# Side-chain changes at a nanobody interface with HypA

## The target and its site

The target is the hydrogenase maturation factor HypA from the Bacteroidota/Chlorobiota group, a protein that helps deliver nickel to hydrogenases. The site combines part of a helix, the loop after it and a strand near the C-terminus. The binder is a 126-residue nanobody. All structures and outcomes described here are computed, and none comes from an experiment.

Target sequence: MHELSLAQNIIETVKQNVTAGELGKVREVIVEVGAFSGVVADSLKFSFEAINAGTELKNAVMKIIDIPFCLRCIDCGNETSTEIPMLLCSICGSSNTQILSGDELRVKELKIEEE

Starting design: EVQLLESGGGLVQAGDSLRLSCAASGRTLSGRPMGWFRQAPGKEREFVAAINLGGGNTYYADSVKGRFTISRDNAKNTVYLQMNSLKPEDTAIYYCAASRNLLLTGLSDEDRYDYWGQGTQVTVSS

Predicted structure:
Amino acid sequence: MHELSLAQNIIETVKQNVTAGELGKVREVIVEVGAFSGVVADSLKFSFEAINAGTELKNAVMKIIDIPFCLRCIDCGNETSTEIPMLLCSICGSSNTQILSGDELRVKELKIEEE
Amino acid sequence: EVQLLESGGGLVQAGDSLRLSCAASGRTLSGRPMGWFRQAPGKEREFVAAINLGGGNTYYADSVKGRFTISRDNAKNTVYLQMNSLKPEDTAIYYCAASRNLLLTGLSDEDRYDYWGQGTQVTVSS
Repeated sequence: MHELSLAQNIIETVKQNVTAGELGKVREVIVEVGAFSGVVADSLKFSFEAINAGTELKNAVMKIIDIPFCLRCIDCGNETSTEIPMLLCSICGSSNTQILSGDELRVKELKIEEE
Repeated sequence: EVQLLESGGGLVQAGDSLRLSCAASGRTLSGRPMGWFRQAPGKEREFVAAINLGGGNTYYADSVKGRFTISRDNAKNTVYLQMNSLKPEDTAIYYCAASRNLLLTGLSDEDRYDYWGQGTQVTVSS
């Protein structure tokens, strides 16, 4: 399961960035997910919560920030944002394009309970 | 409550070095990102450097890369800014800042920092 493996990597990232005594205080894990990342956000969130059930991270909720797919066309210079993850310029049809955003999968922030 | 206290500022000559310290008191922030910002007279406050716990990752504004080094002593709950090869344009009030959350990206965004010190003046004469 691809999203399960990704969720495990995110959990490892959390563990590497949080002092062991504070893992139980992690409340939100903010993750940026690009439209062209190949990741199904709901499946990632479900996998994260399923792995964490009964662990020190049981109270941590994943929050998803969707990053739109954006291209710059090398041939016509236009920058376009679409919900369809095609590597073609929607203005001139060129395949000579550069991805500006939308392939992200990264942890942005961990919100910790205040004492 | 968390309190941040900067120290180590002063008047120096261009080319000199200074080391700023930021001691945190009250609640422990040893796992939280800390950073330095500065504000020159008549200018907006700008990012200088930040450090987080997890990867030992450090971040620097382009204007200070190679000259400034941020470091952390978790045992003393203290962050340091070593400033070498100081220039007159480095003249500013330097502020220490800390976040209550763990920031893995966007550490240059001052709006993500929750605790701020009162600042320490650094003046670099030519």

Residues are numbered sequentially along each chain, not by an antibody convention. At the start, the binder's CDR3 runs along the target strand, with backbone hydrogen bonds from L102 to target L110 and from L104 and T105 to target K108. Binder R27, R32 and R112 form salt bridges with target E114, E22 and E109, respectively.

All mutations are in the binder. Each mutant is built on and compared with the working design, the best one up to that point.

## CDR3 along the target strand

The first mutant, N to Y at position 101 with L to I at position 102, is predicted to be beneficial. Y101 stays against target K111 but gives up the asparagine's hydrogen bonds to E109 and the I112 backbone. I102 keeps the leucine's backbone bond and its nonpolar contacts with target V18, L110 and I112. In CDR2, L53 gains contact with target N17 and V18. Better packing may outweigh the lost bonds, though neither mutation can be credited alone. This becomes the working design.

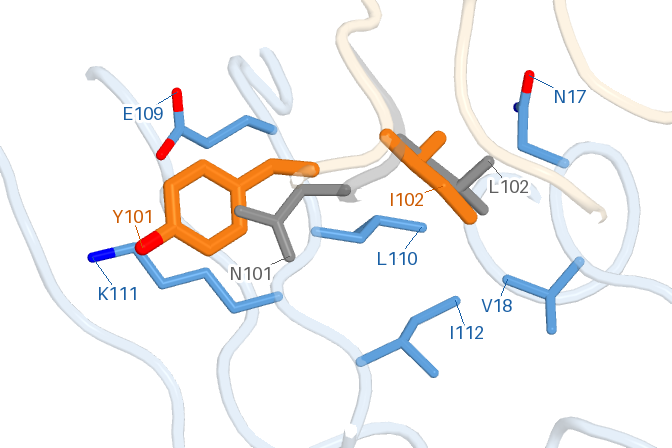
Binder N101Y and L102I near target V18, L110, K111 and I112, with old side chains gray, new ones orange and target residues blue. Each close-up shows one of several predicted models, with close polar atoms joined by dashes; the text counts only contacts that most of the models share.

Changing I to S at position 102 and T to D at position 105 is predicted to be strongly deleterious, and the binder has no reliable placement. Serine is probably too small and polar to cover target V18, L110 and I112. Aspartate adds a charge where threonine lay against target R106, and that nearby positive residue evidently does not rescue the pair.

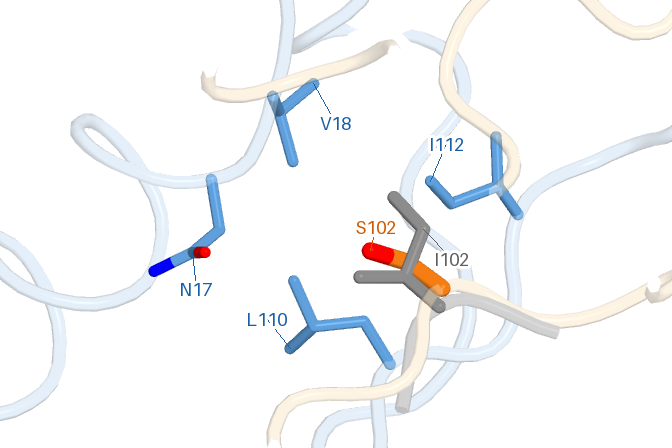
Binder I102S beside target V18, L110 and I112.

The next mutant combines R to E at position 27, L to E at position 53, R to K at position 100 and L to E at position 104. The predicted effect is strongly deleterious, with no dependable pose. R27 and R100 both pair with target E114 in the working design, so E27 may turn attraction into repulsion. The other glutamates bring charge to surfaces that leucines covered: target N17 and V18 for position 53, and N17, V107 and L110 for position 104.

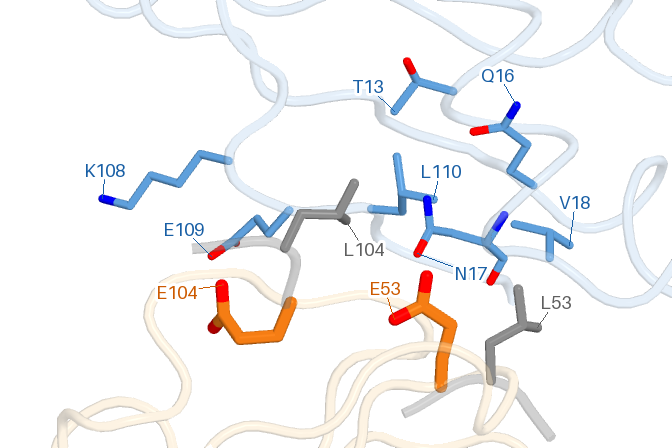
Binder L53E and L104E, overlaid on the working design's pose, near target N17, V18 and L110.

Y to G at position 101, together with L to H at position 104, is predicted to be strongly deleterious. The model cannot place this mutant with confidence. Glycine removes the ring that rested on target K111 and may loosen the loop, while polar histidine seems a poor substitute for leucine against target V107 and L110.

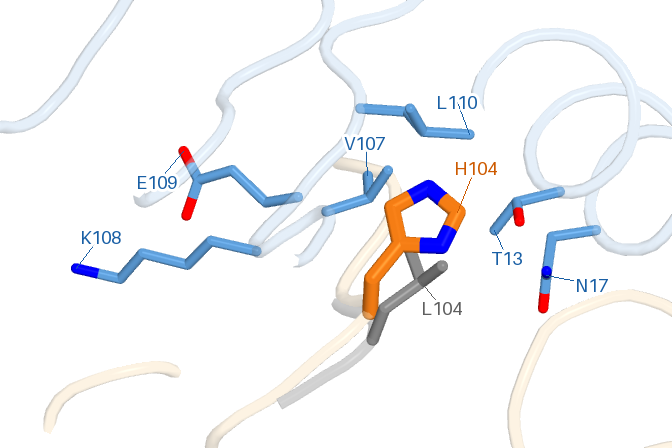
Binder L104H, overlaid on the working design's pose, near target N17, V107 and L110.

Replacing Y with H at position 101 and T with V at position 105 is predicted to be beneficial. H101 contacts target E109 as well as K111 and restores the hydrogen bond to the I112 backbone, plausibly because it offers both a flat ring and a well-placed polar nitrogen. V105 keeps the backbone bond to target K108 and leans on that residue instead of R106. Binder R100 also settles against target E114. Both mutations enter the working design.

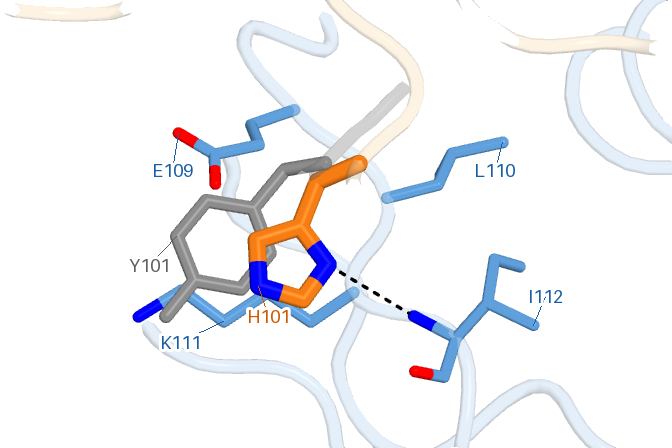
Binder Y101H beside target E109, K111 and I112.

## CDR1 and the charged rim

G to R at position 31, R to S at position 32, V to I at position 105 and R to G at position 112 are together predicted to be strongly deleterious. R31 takes over the salt bridge to target E22, but S32 and G112 make no lasting contact, so the bridge to target E109 disappears. I105 touches target R106 and K108 without the backbone bond. H101 also loses its bond to target I112, and I102 leaves V18. The new salt bridge apparently cannot offset a looser CDR3.

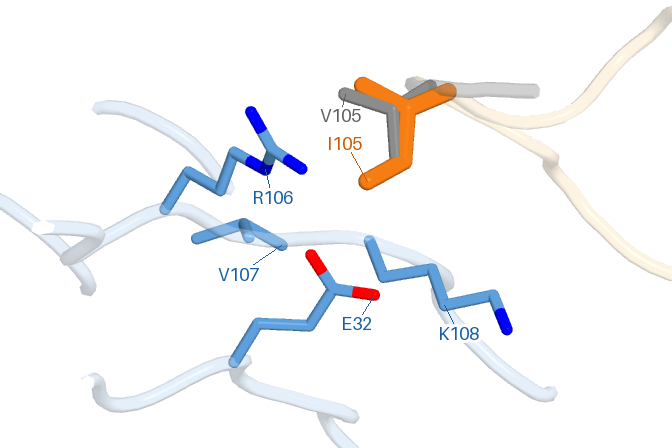
Binder V105I beside target R106 and K108.

Another mutant carries G to K at position 31, L to N at position 103, L to E at position 104 and R to E at position 112. It is predicted to be strongly deleterious and adopts no convincing pose. N103 replaces a leucine lying against target E109, E112 would repel that same glutamate, and E104 again brings charge to a nonpolar surface. Any of these could contribute, and the role of K31, near target T19, is unclear.

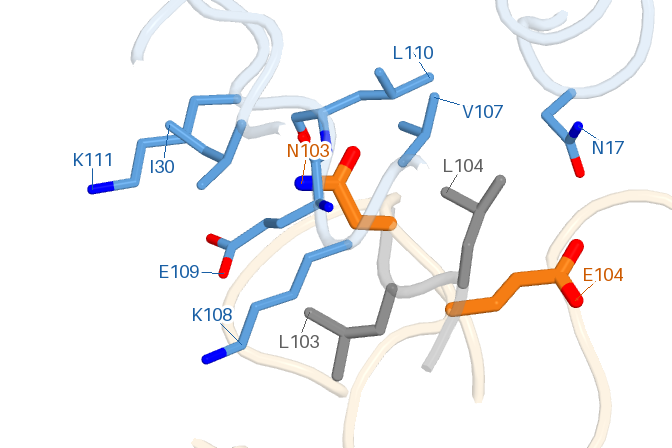
Binder L103N and L104E, overlaid on the working design's pose, near target V107, E109 and L110.

The combination of L to F at position 29, G to N at position 55, I to F at position 102 and L to Y at position 107 is predicted to be beneficial. Only position 102 contacts the target consistently. F102 retains the backbone bond and the contacts with target V18, L110 and I112, and reaches T19 in place of N17. H101 gains packing against target I112, while R32 loses it, and binder L104 and R112 ease away from target K108. The ring may cover the nonpolar patch better, but the other mutations could act through loop shape. All four are carried forward.

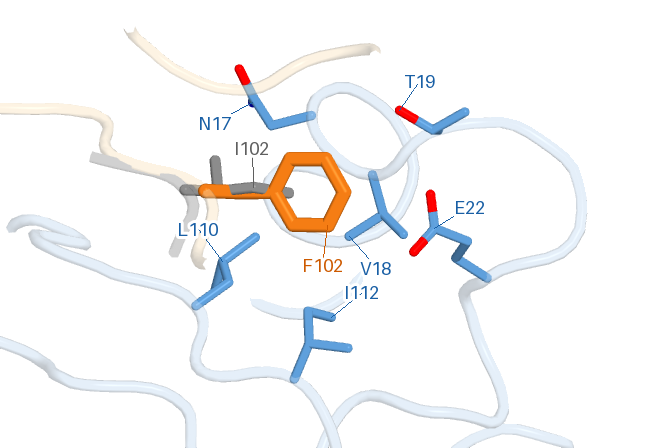
Binder I102F among target V18, T19, L110 and I112.

R to V at position 100 with H to R at position 101 is predicted to be strongly deleterious. V100 only grazes target E114 and cannot form the salt bridge. R101 touches target E109 but loses K111 and I112, including the hydrogen bond. Binder R32 switches from target E22 to E114, and S30 and F102 both leave target T19. Although N55 gains a hydrogen bond to target N17, the changes suggest a less favorable seating of the loops.

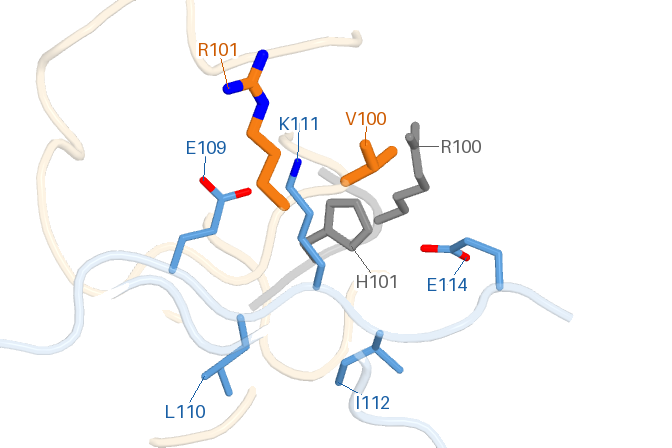
Binder R100V and H101R near target E109, K111, I112 and E114.

Placing leucine at two sites, R to L at position 32 and F to L at position 102, is predicted to be strongly deleterious. No trustworthy pose emerges. L32 cannot form the salt bridge to target E22, and L102 offers less surface than the ring. Leucine occupied position 102 in the starting complex, so the lost charge is a reasonable suspect, though it is not tested alone.

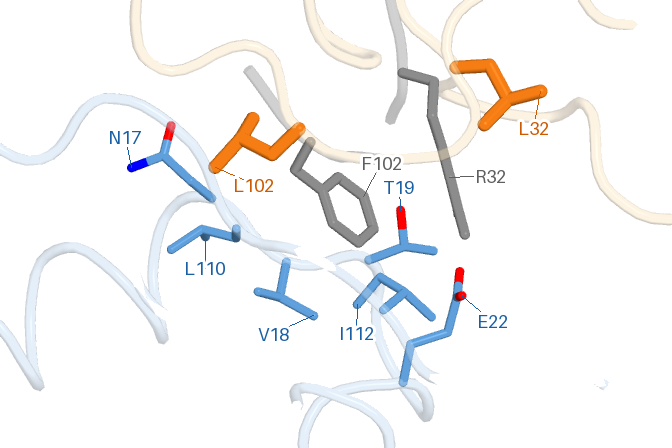
Binder R32L and F102L, overlaid on the working design's pose, near target V18, E22 and I112.

## The nonpolar patch and its neighbors

With H to G at position 101 and F to V at position 102, the prediction is strongly deleterious. G101 merely brushes target E109 and L110 and lacks the bond to I112. V102 keeps its backbone bond and touches target L110 and I112, but no longer reaches V18 or T19. Binder S30 releases target T19, and R27 replaces R100 at target E114. The smaller residues appear to maintain the strand pairing while leaving the adjoining loop less covered.

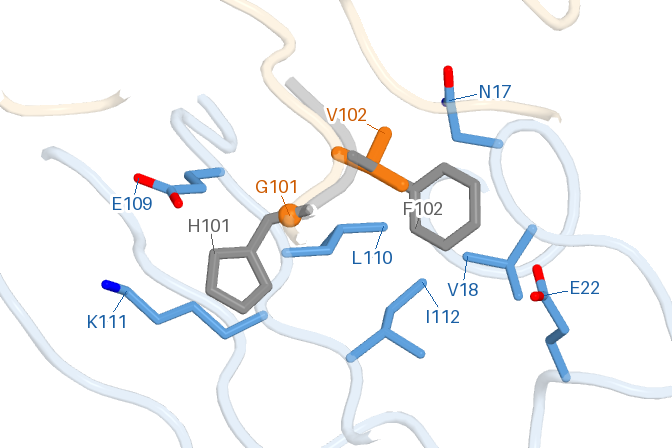
Binder H101G and F102V near target V18, E109, L110 and I112.

A mutant with S to T at position 30, R to N at position 32, H to Y at position 101 and F to M at position 102 is predicted to be strongly deleterious. Its position on the target is unresolved. N32 lacks the charge that paired with target E22, Y101 earlier lacked the bond to target I112, and M102 swaps a rigid ring for a flexible chain. T30 adds a branch where the backbone bonds to target T19. Their separate effects are unknown.

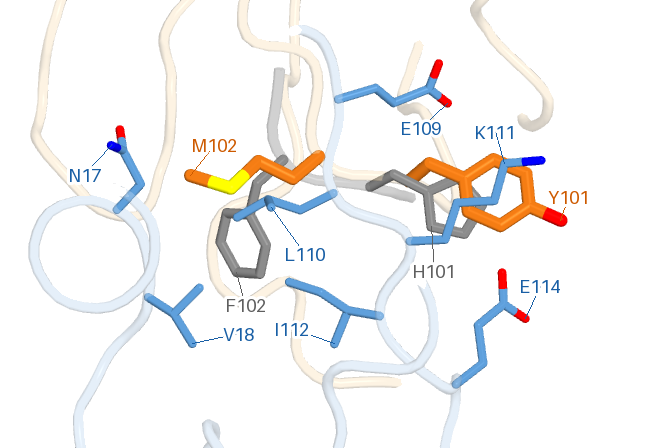
Binder H101Y and F102M near target V18, L110, K111 and I112.

Reverting H to N at position 101 and F to L at position 102 is predicted to be strongly deleterious, and yields no reliable complex. Both residues engaged target E109 to I112 in the starting design, so the contacts do not explain so large a loss. Their suitability may depend on the mutations since retained at binder positions 29, 55, 105 and 107.

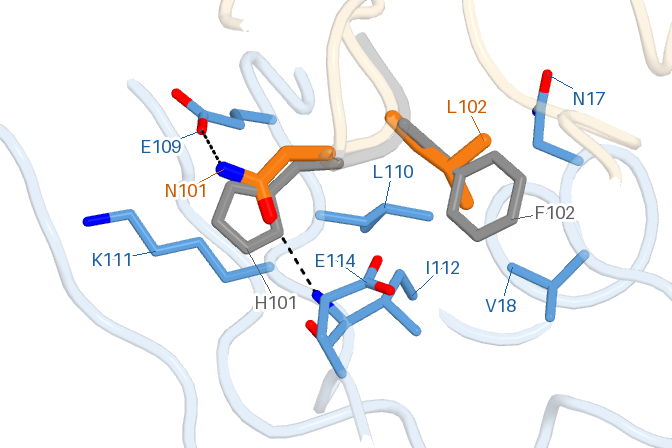
Binder H101N and F102L near target V18, E109, L110 and I112.

H to K at position 101 plus L to M at position 104 is predicted to be strongly deleterious, leaving the pose uncertain. Lysine could in principle pair with target E109, but it would also lie near K111 and lacks histidine's compact ring. Methionine remains nonpolar, yet may fit target V107 and L110 less snugly than branched leucine.

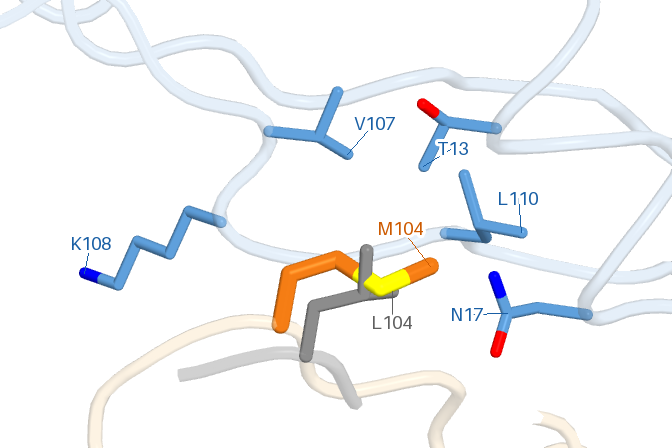
Binder L104M beside target N17, V107 and L110.

For G to Y at position 31 with L to W at position 103, the predicted outcome is strongly deleterious, without a well-defined pose. G31 has little contact with the target, and L103 rests on target E109. Large rings may crowd these positions, and replacing glycine may also alter the CDR1 backbone.

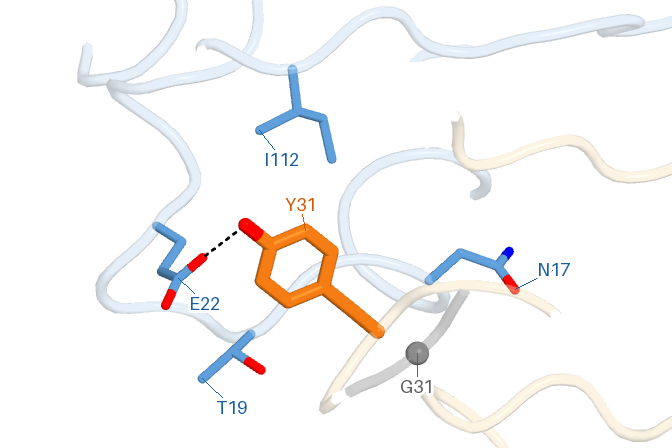
Binder G31Y near target T19 and E22.

Exchanging S for T at position 30 and F for W at position 102 is predicted to be strongly deleterious. The model finds no secure placement. S30 and F102 both meet target T19 in the working design, so enlarging them together may overfill that corner. Tryptophan could also be too broad for the patch formed by target V18, L110 and I112.

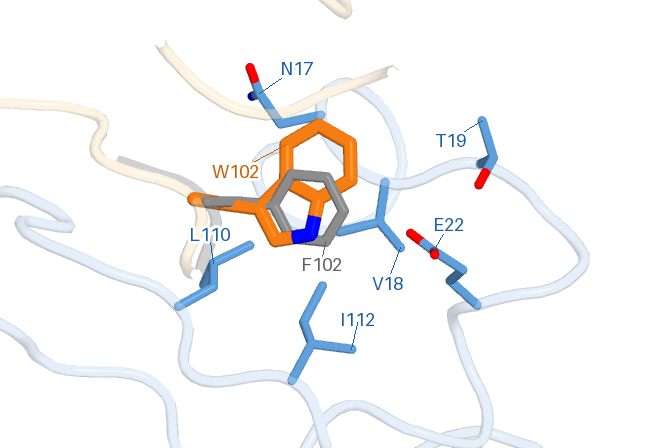
Binder F102W among target V18, T19, L110 and I112.

R to K at position 100, paired with L to G at position 104, is predicted to be strongly deleterious and gives no credible pose. Lysine preserves the charge facing target E114, though with different geometry. Glycine removes the whole side chain covering target N17, V107 and L110, and may destabilize the backbone pairing with K108, making it the likelier cause.

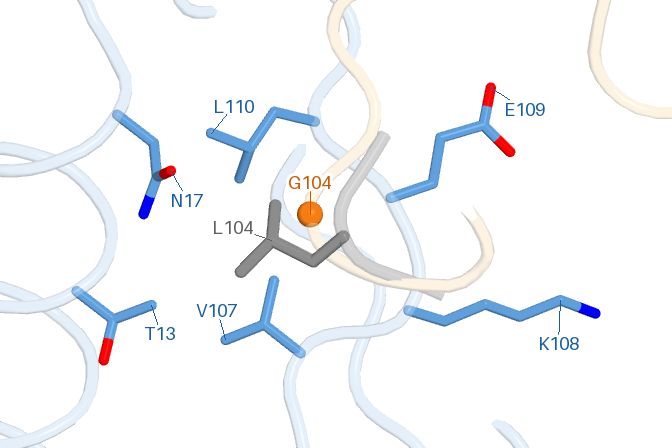
Binder L104G beside target N17, V107 and L110.

## The complex as a whole

The best design overall is the mutant that introduced F102. It differs from the start by F29, N55, H101, F102, V105 and Y107. It is predicted to be far better than the starting design, and its interface is modelled with confidence.

Final design: EVQLLESGGGLVQAGDSLRLSCAASGRTFSGRPMGWFRQAPGKEREFVAAINLGNGNTYYADSVKGRFTISRDNAKNTVYLQMNSLKPEDTAIYYCAASRHFLLVGYSDEDRYDYWGQGTQVTVSS

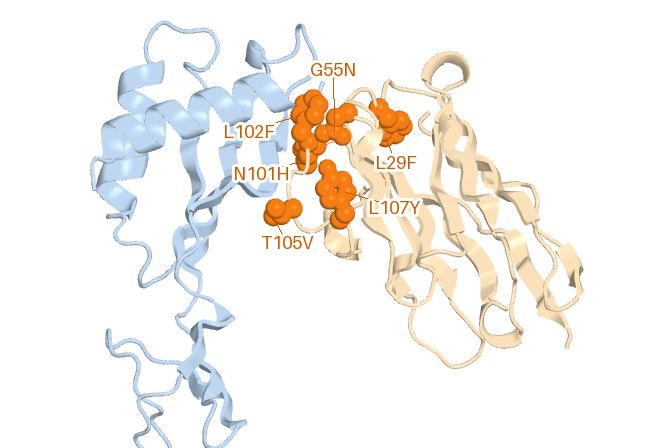
The whole final complex, with the target pale blue, the binder pale orange and side chains that differ from the start shown as orange spheres.

The predictions favor a CDR3 whose backbone pairs with target K108 and L110 through binder positions 102, 104 and 105. They favor phenylalanine at 102 against target V18, T19, L110 and I112, and leucine at 104 against N17, V107 and L110. Histidine at 101 combines packing with a hydrogen bond to the target I112 backbone, while L103 and V105 lie against target E109 and K108. Around this core, binder R32, R100 and R112 pair with target E22, E114 and E109, and the backbone of S30 bonds to target T19.

Because every mutant carries several mutations, preferences at single positions remain inferences. The predictions argue against polar or very small residues at binder positions 102 and 104, glycine or long basic side chains at 101, tryptophan at 102 or 103, large residues at 31, and removing or reversing the positive charges that face the target's glutamates.